Researcher: The target is the CRISPR-associated endonuclease Cas2 from Acidithiobacillaceae.

Target sequence: MSRLWMICYDINDSRRRRAIEQELQRYGDRVQKSVFECLLNPEQLRALRTNLLLFLDQEHDSIRYYPLCKRCQDKVCWQGIGNRPDTAEWHIM

Starting nanobody, numbered sequentially along the chain: QVQLQESGGGLVQAGGSLRLSCAASGSIGSIDFMGWYRQAPGKEREQVAGILPGGRTWYADSVKGRFTISRDNDTVYLQMNSLKPEDTAVYYCAAASVGGFDIDLDLDYWGQGTQVTVSS

A model of the two together, with the target as the first chain:
Amino acid sequence: MSRLWMICYDINDSRRRRAIEQELQRYGDRVQKSVFECLLNPEQLRALRTNLLLFLDQEHDSIRYYPLCKRCQDKVCWQGIGNRPDTAEWHIM
Amino acid sequence: QVQLQESGGGLVQAGGSLRLSCAASGSIGSIDFMGWYRQAPGKEREQVAGILPGGRTWYADSVKGRFTISRDNDTVYLQMNSLKPEDTAVYYCAAASVGGFDIDLDLDYWGQGTQVTVSS
Repeated sequence: MSRLWMICYDINDSRRRRAIEQELQRYGDRVQKSVFECLLNPEQLRALRTNLLLFLDQEHDSIRYYPLCKRCQDKVCWQGIGNRPDTAEWHIM
Repeated sequence: QVQLQESGGGLVQAGGSLRLSCAASGSIGSIDFMGWYRQAPGKEREQVAGILPGGRTWYADSVKGRFTISRDNDTVYLQMNSLKPEDTAVYYCAAASVGGFDIDLDLDYWGQGTQVTVSS
């Protein structure tokens, strides 16, 4: 079962940050400078977290993973530039 | 509980080589990440190289082409060639596992460190 994850990060080195962002882009969309929204099943989440360990400096960097339930996804609000979270499985038929 | 035991450090002249080893022991689930960090006097600890179970690797720019990380089960190695005085540091083995609710952003396990000194 896939869920939308909001993934926020603070990476203190531009090269590590770019590597982490490239991984995140494989799974989702950047919605703010340091925030991605990724639709992930449990296996994809584990794979992503494992791959990010390769680039993450545990002493200087941080990543936070916030799961959004389906009800919460529909209630996401934004101001300024932005769009509704993209949950590719959420297409109107 | 996991313990990491490093070996292979020492004194070497510039241009020389050293091979570091680190073995993980104890009550382990699967180890996902293994890698090496280093800390030179007066500097912050920096990541040197890392490796995942599937063999995917990463290297800091300062060591790329000179250092090679490899892994055999729960033992990780760092082959250090063409050593420079700026490689002088305490080298730490690190390991991490991805768990559901218990992952943390700090590495789960650290070795005691092994001194590498490169003389000119």

All structures and binding effects here are computed estimates, untested by experiment.

The first step is L105V in the nanobody's CDR3, where Leu105 has no lasting contact with Cas2. What happens?

Modeller: Predicted binding is about the same, so the starting design remains the parent sequence. The valine rests against target Arg49, apparently adding little.

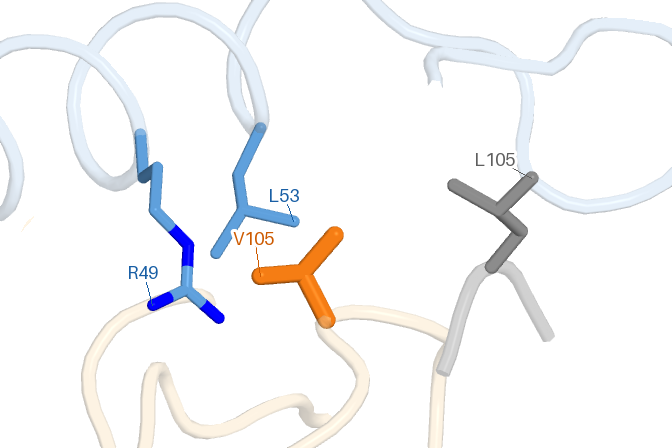
L105V near target Arg49 and Leu53, with the old binder overlaid on the new pose, the old side chain gray, the new one orange and target residues blue. Throughout, dashed lines are the polar contacts of just the one model drawn; the discussion ignores those that don't recur across predictions.

Researcher: What about G50A in CDR2? That glycine just grazes target Leu54.

Modeller: Predicted binding is far weaker, and the glycine stays. The variant cannot be placed reliably, but there may be no room for even a methyl group beside target Leu54.

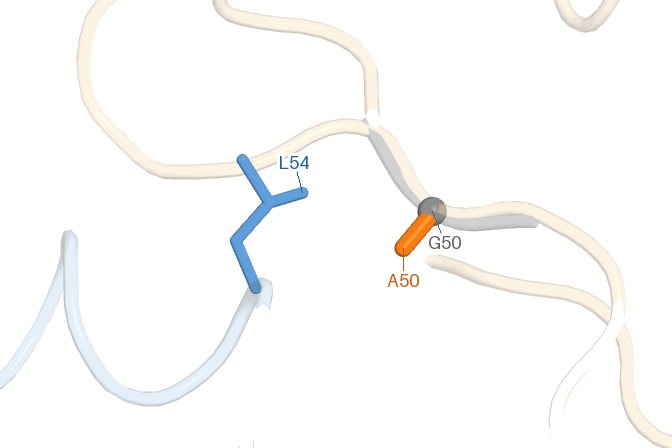
G50A beside target Leu54, with the variant overlaid on the earlier pose.

Researcher: D108Y replaces a CDR3 aspartate with no regular partner on Cas2. How does it fare?

Modeller: Predicted affinity increases, and this becomes the parent sequence. Tyr108 lies against target Gln58, while binder Arg45 loses its salt bridge to target Glu59. The larger ring probably covers surface that aspartate cannot reach.

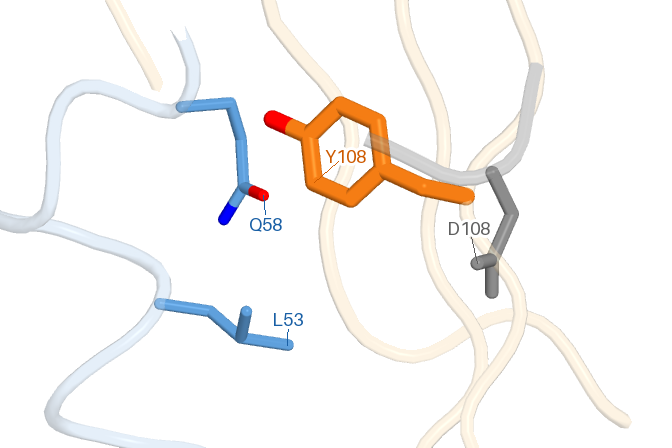
D108Y with target Leu53 and Gln58.

Researcher: Next is L52Y+Y59R in CDR2. Binder Leu52 sits against target Thr50, Asn51 and Leu54, and binder Tyr59 makes a backbone hydrogen bond with target Arg15.

Modeller: The pair scores far below the parent sequence and is dropped. No dependable complex emerges, and this step alone cannot separate the two mutations.

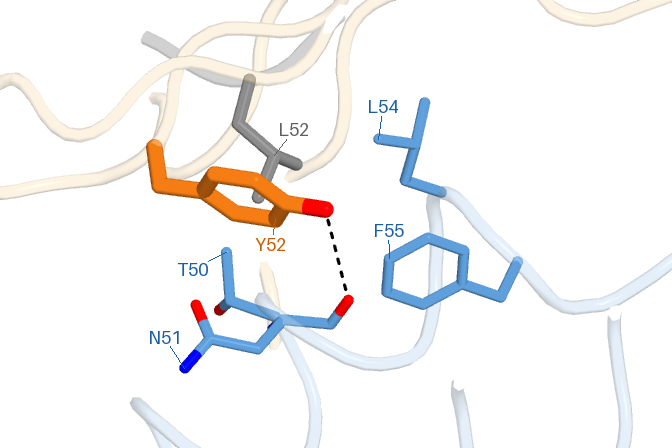
L52Y with target Thr50, Asn51, Leu54 and Phe55.

Researcher: And L52Y alone, at that same patch?

Modeller: It is strongly disfavored by the calculation and discarded, again without a reliable pose. Tyrosine is probably too bulky for the space leucine fills. That suffices to explain the previous step, leaving the effect of Y59R unknown.

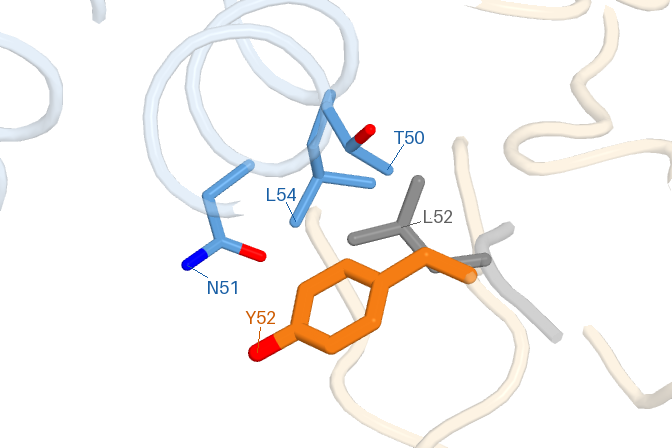
L52Y with target Thr50, Asn51 and Leu54.

Researcher: L105R puts a charge where binder Leu105 has no consistent contact. Does that matter?

Modeller: It scores about level with the parent sequence, which stays. Arginine finds no stable partner either, suggesting that this position contributes little.

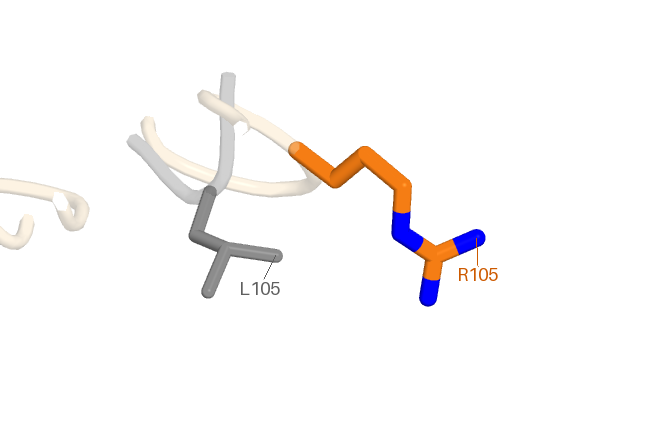
L105R, with the old binder overlaid on the new pose.

Researcher: What does D102N do? This CDR3 aspartate also lacks a steady partner.

Modeller: Predicted affinity hardly moves, so it is not kept. The asparagine remains unengaged. Elsewhere, binder Tyr37 gains a hydrogen bond to the backbone of target Leu56, and binder Arg45 regains its bridge to target Glu59, without evident benefit.

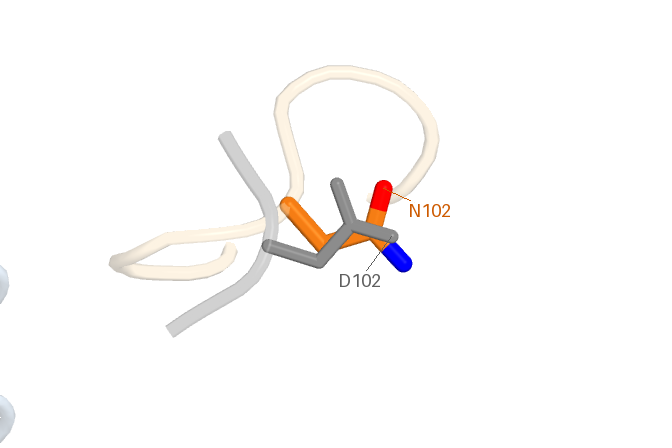
D102N in the nanobody.

Researcher: D106E lengthens a CDR3 side chain that forms a salt bridge with target Arg49. What follows?

Modeller: Predicted binding is essentially unchanged, and aspartate stays. Glutamate only brushes that arginine, so the bridge seems dispensable.

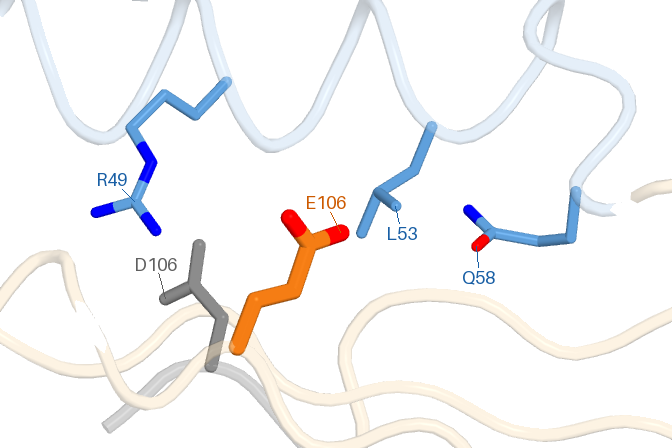
D106E with target Arg49, Leu53 and Gln58.

Researcher: How about G99I? This CDR3 glycine's backbone hydrogen-bonds to target Arg49.

Modeller: The calculation has no clear preference, so glycine remains. Isoleucine makes only glancing contact with the arginine, which suggests that the hydrogen bond is not decisive.

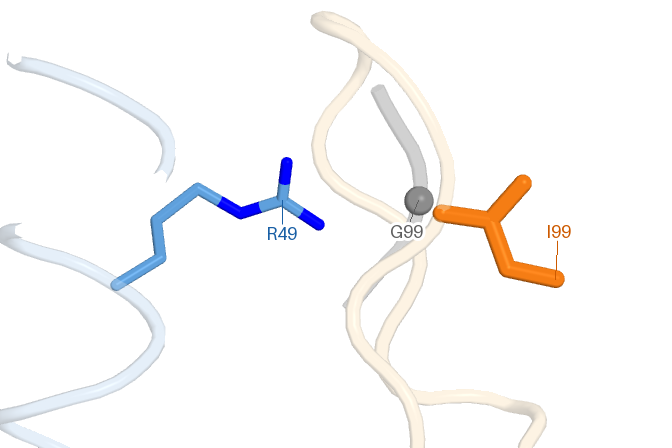
G99I beside target Arg49.

Researcher: In CDR2, W58N replaces a tryptophan lying against target Arg16, Leu54 and Phe55. What is the result?

Modeller: Predicted binding is stronger, and W58N joins D108Y in the parent sequence. Asn58 still touches target Leu54 and Phe55 and adds a hydrogen bond to that leucine's backbone. A small amide may suit this spot by satisfying a polar backbone group beside hydrophobic side chains. The gain comes despite framework losses: binder Tyr37 loses a hydrogen bond to the backbone of target Gln58, and binder Glu44 and Arg45 stop resting against target His60 and Glu59, respectively.

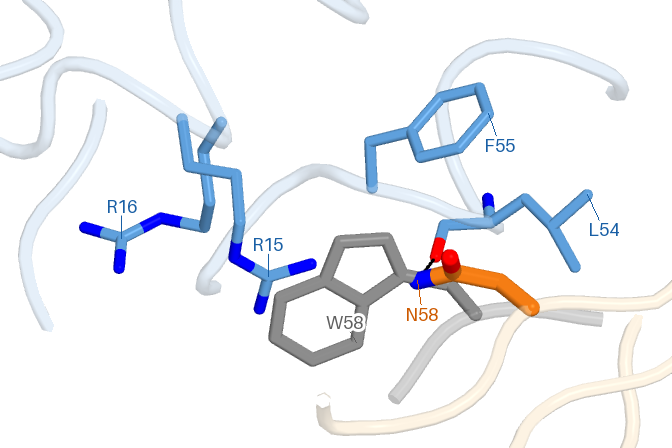
W58N with target Arg15, Arg16, Leu54 and Phe55.

Researcher: P53I+G54T changes two CDR2 residues, neither in sustained contact with Cas2. How does it compare?

Modeller: It scores above the parent sequence, and both mutations are carried forward. Neither new residue engages the target steadily, so contacts do not explain the gain. Replacing proline and glycine could alter the loop's shape or flexibility, but neither mutation can be credited alone.

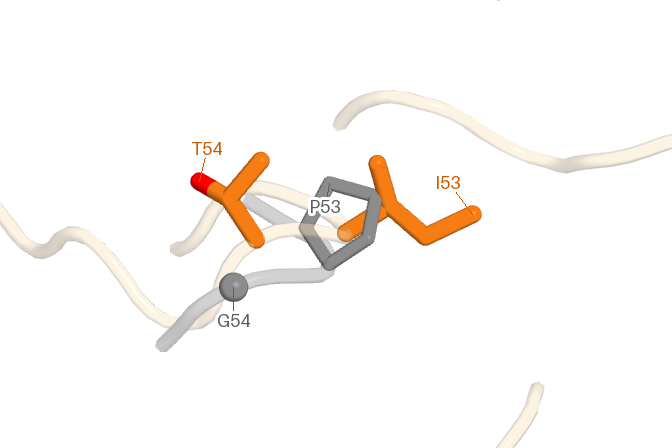
P53I+G54T in the nanobody.

Researcher: F101Y adds a hydroxyl to the CDR3 ring that leans on target Trp5. What changes?

Modeller: Predicted affinity holds about steady, and phenylalanine is retained. Tyrosine keeps that contact and also reaches target Leu45, so either ring appears adequate.

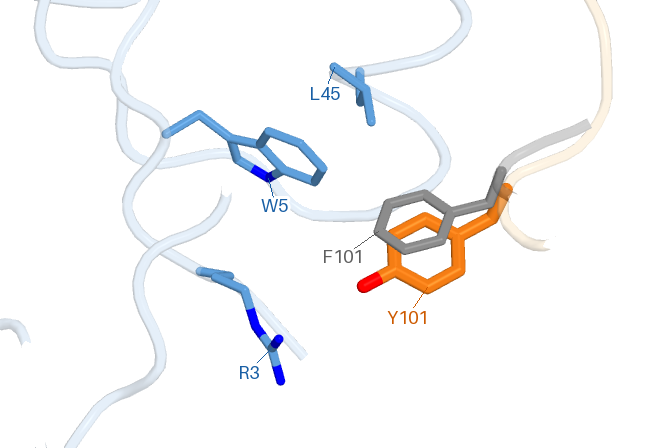
F101Y with target Arg3, Trp5 and Leu45.

Researcher: D104N neutralizes a CDR3 aspartate that has a salt bridge to target Arg49. What is the effect?

Modeller: The variant scores much like the parent sequence and is set aside. Asparagine has no lasting contact. Perhaps the bridge is worth little because water competes for both charges.

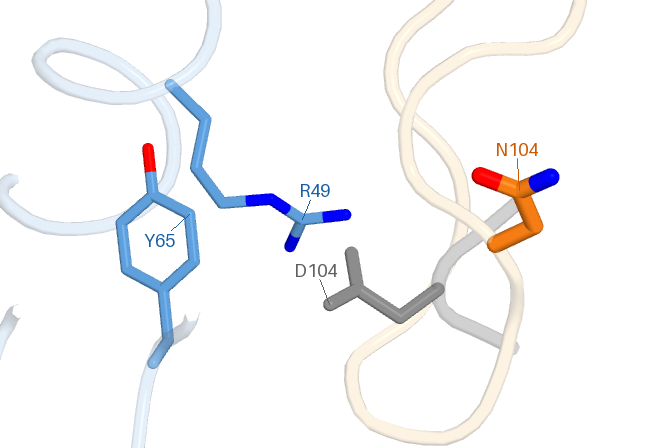
D104N with target Arg49 and Tyr65.

Researcher: And G100E, where the CDR3 glycine skims target Arg49?

Modeller: It is neither favored nor disfavored by the calculation, so glycine stays. Glutamate also only skims the arginine, and the opposite charges form no salt bridge.

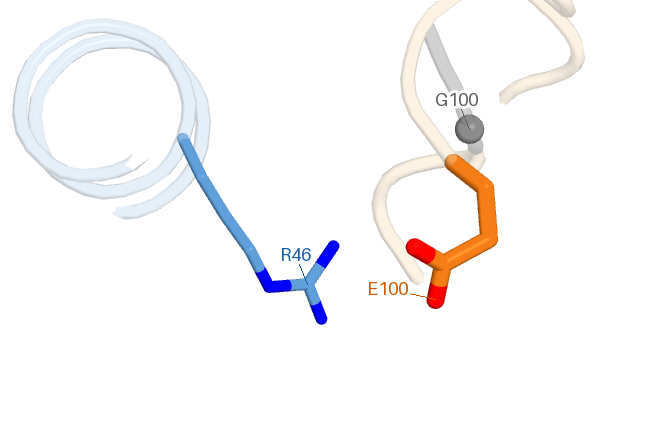
G100E near target Arg46.

Researcher: What about L52Y+Y108L? Binder Leu52 still meets target Thr50, Asn51 and Leu54, while binder Tyr108 meets target Gln58.

Modeller: Predicted affinity decreases sharply, and the pair is rejected. The pose is too uncertain to assign contacts. L52Y probably accounts for the drop, given its effect alone, so leucine at binder position 108 cannot be judged.

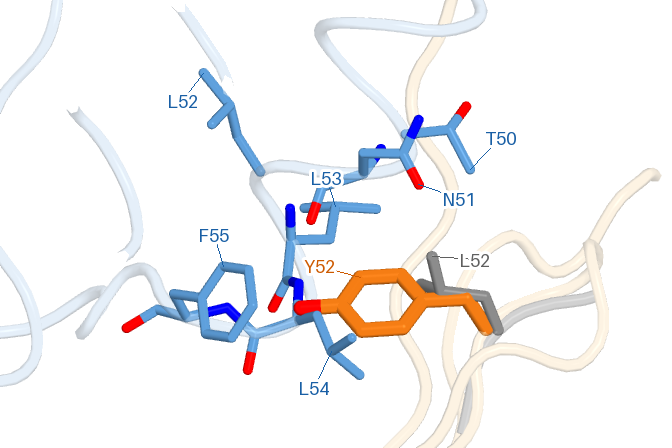
L52Y with target residues Thr50 through Phe55, with the variant overlaid on the earlier pose.

Researcher: Next is D106N. In the current parent sequence, Asp106 no longer has a regular target partner.

Modeller: Predicted binding is similar, and the mutation is left out. Asparagine hydrogen-bonds to target Gln58, possibly just replacing bonds to water.

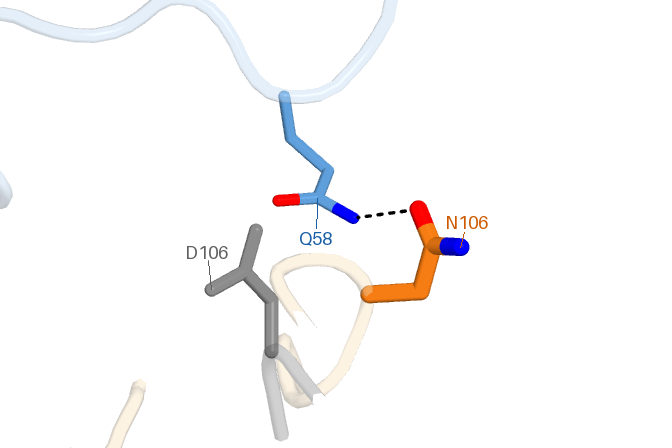
D106N beside target Gln58.

Researcher: How does G100N+F101L do? Binder Gly100 lightly touches target Arg49, and binder Phe101 rests on target Trp5.

Modeller: It scores roughly even with the parent sequence, which stands. Asn100 brushes target Arg46, Leu101 contacts target Trp5, Leu45 and Arg49, and binder Val98 gains contact with target Arg46. At least in this pair, a nonaromatic hydrophobic residue seems sufficient at position 101.

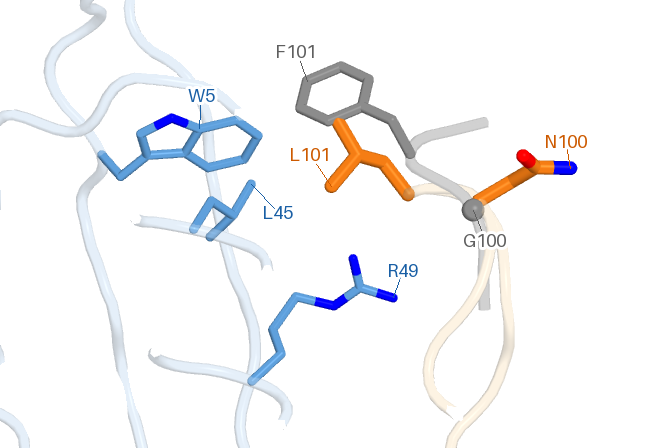
G100N+F101L with target Trp5, Leu45 and Arg49.

Researcher: Which design is best overall?

Modeller: The one carrying P53I+G54T+W58N+D108Y. Its predicted binding is far stronger than the starting nanobody's, and its interface is modelled with confidence.

Final sequence: QVQLQESGGGLVQAGGSLRLSCAASGSIGSIDFMGWYRQAPGKEREQVAGILITGRTNYADSVKGRFTISRDNDTVYLQMNSLKPEDTAVYYCAAASVGGFDIDLDLYYWGQGTQVTVSS

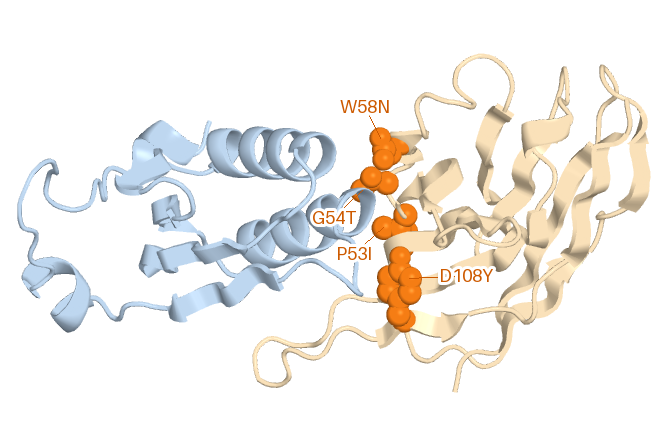
The final complex, with Cas2 pale blue, the nanobody pale orange and the side chains changed by P53I+G54T+W58N+D108Y as orange spheres.

Researcher: So what does this target want from a binder?

Modeller: The predictions favor a close fit around the target's helical patch of Thr50, Asn51, Leu53, Leu54 and Phe55. Binder Phe33, Leu52, Ala96 and Val98 supply hydrophobic contacts, and binder Gln47 hydrogen-bonds to the backbone of target Leu54. Around them, binder Asp32, Arg45, Arg56 and Asp61 form salt bridges with target Arg46, Glu59, Glu23 and Arg15, respectively. Of these binder residues only Leu52 is varied, so the others' importance is inferred from the structure.

In the binder, the calculation prefers asparagine to tryptophan at 58, tyrosine to aspartate at 108, and Ile53 with Thr54 as a pair. Position 101 appears to accept several largely hydrophobic side chains. The mutations at 99, 100, 102 and 104 through 106 make little difference, even when contacts with target Arg49 change. What the predictions disfavor is added bulk beside target Leu54, so keep binder Gly50 and Leu52, avoiding alanine at the first and tyrosine at the second.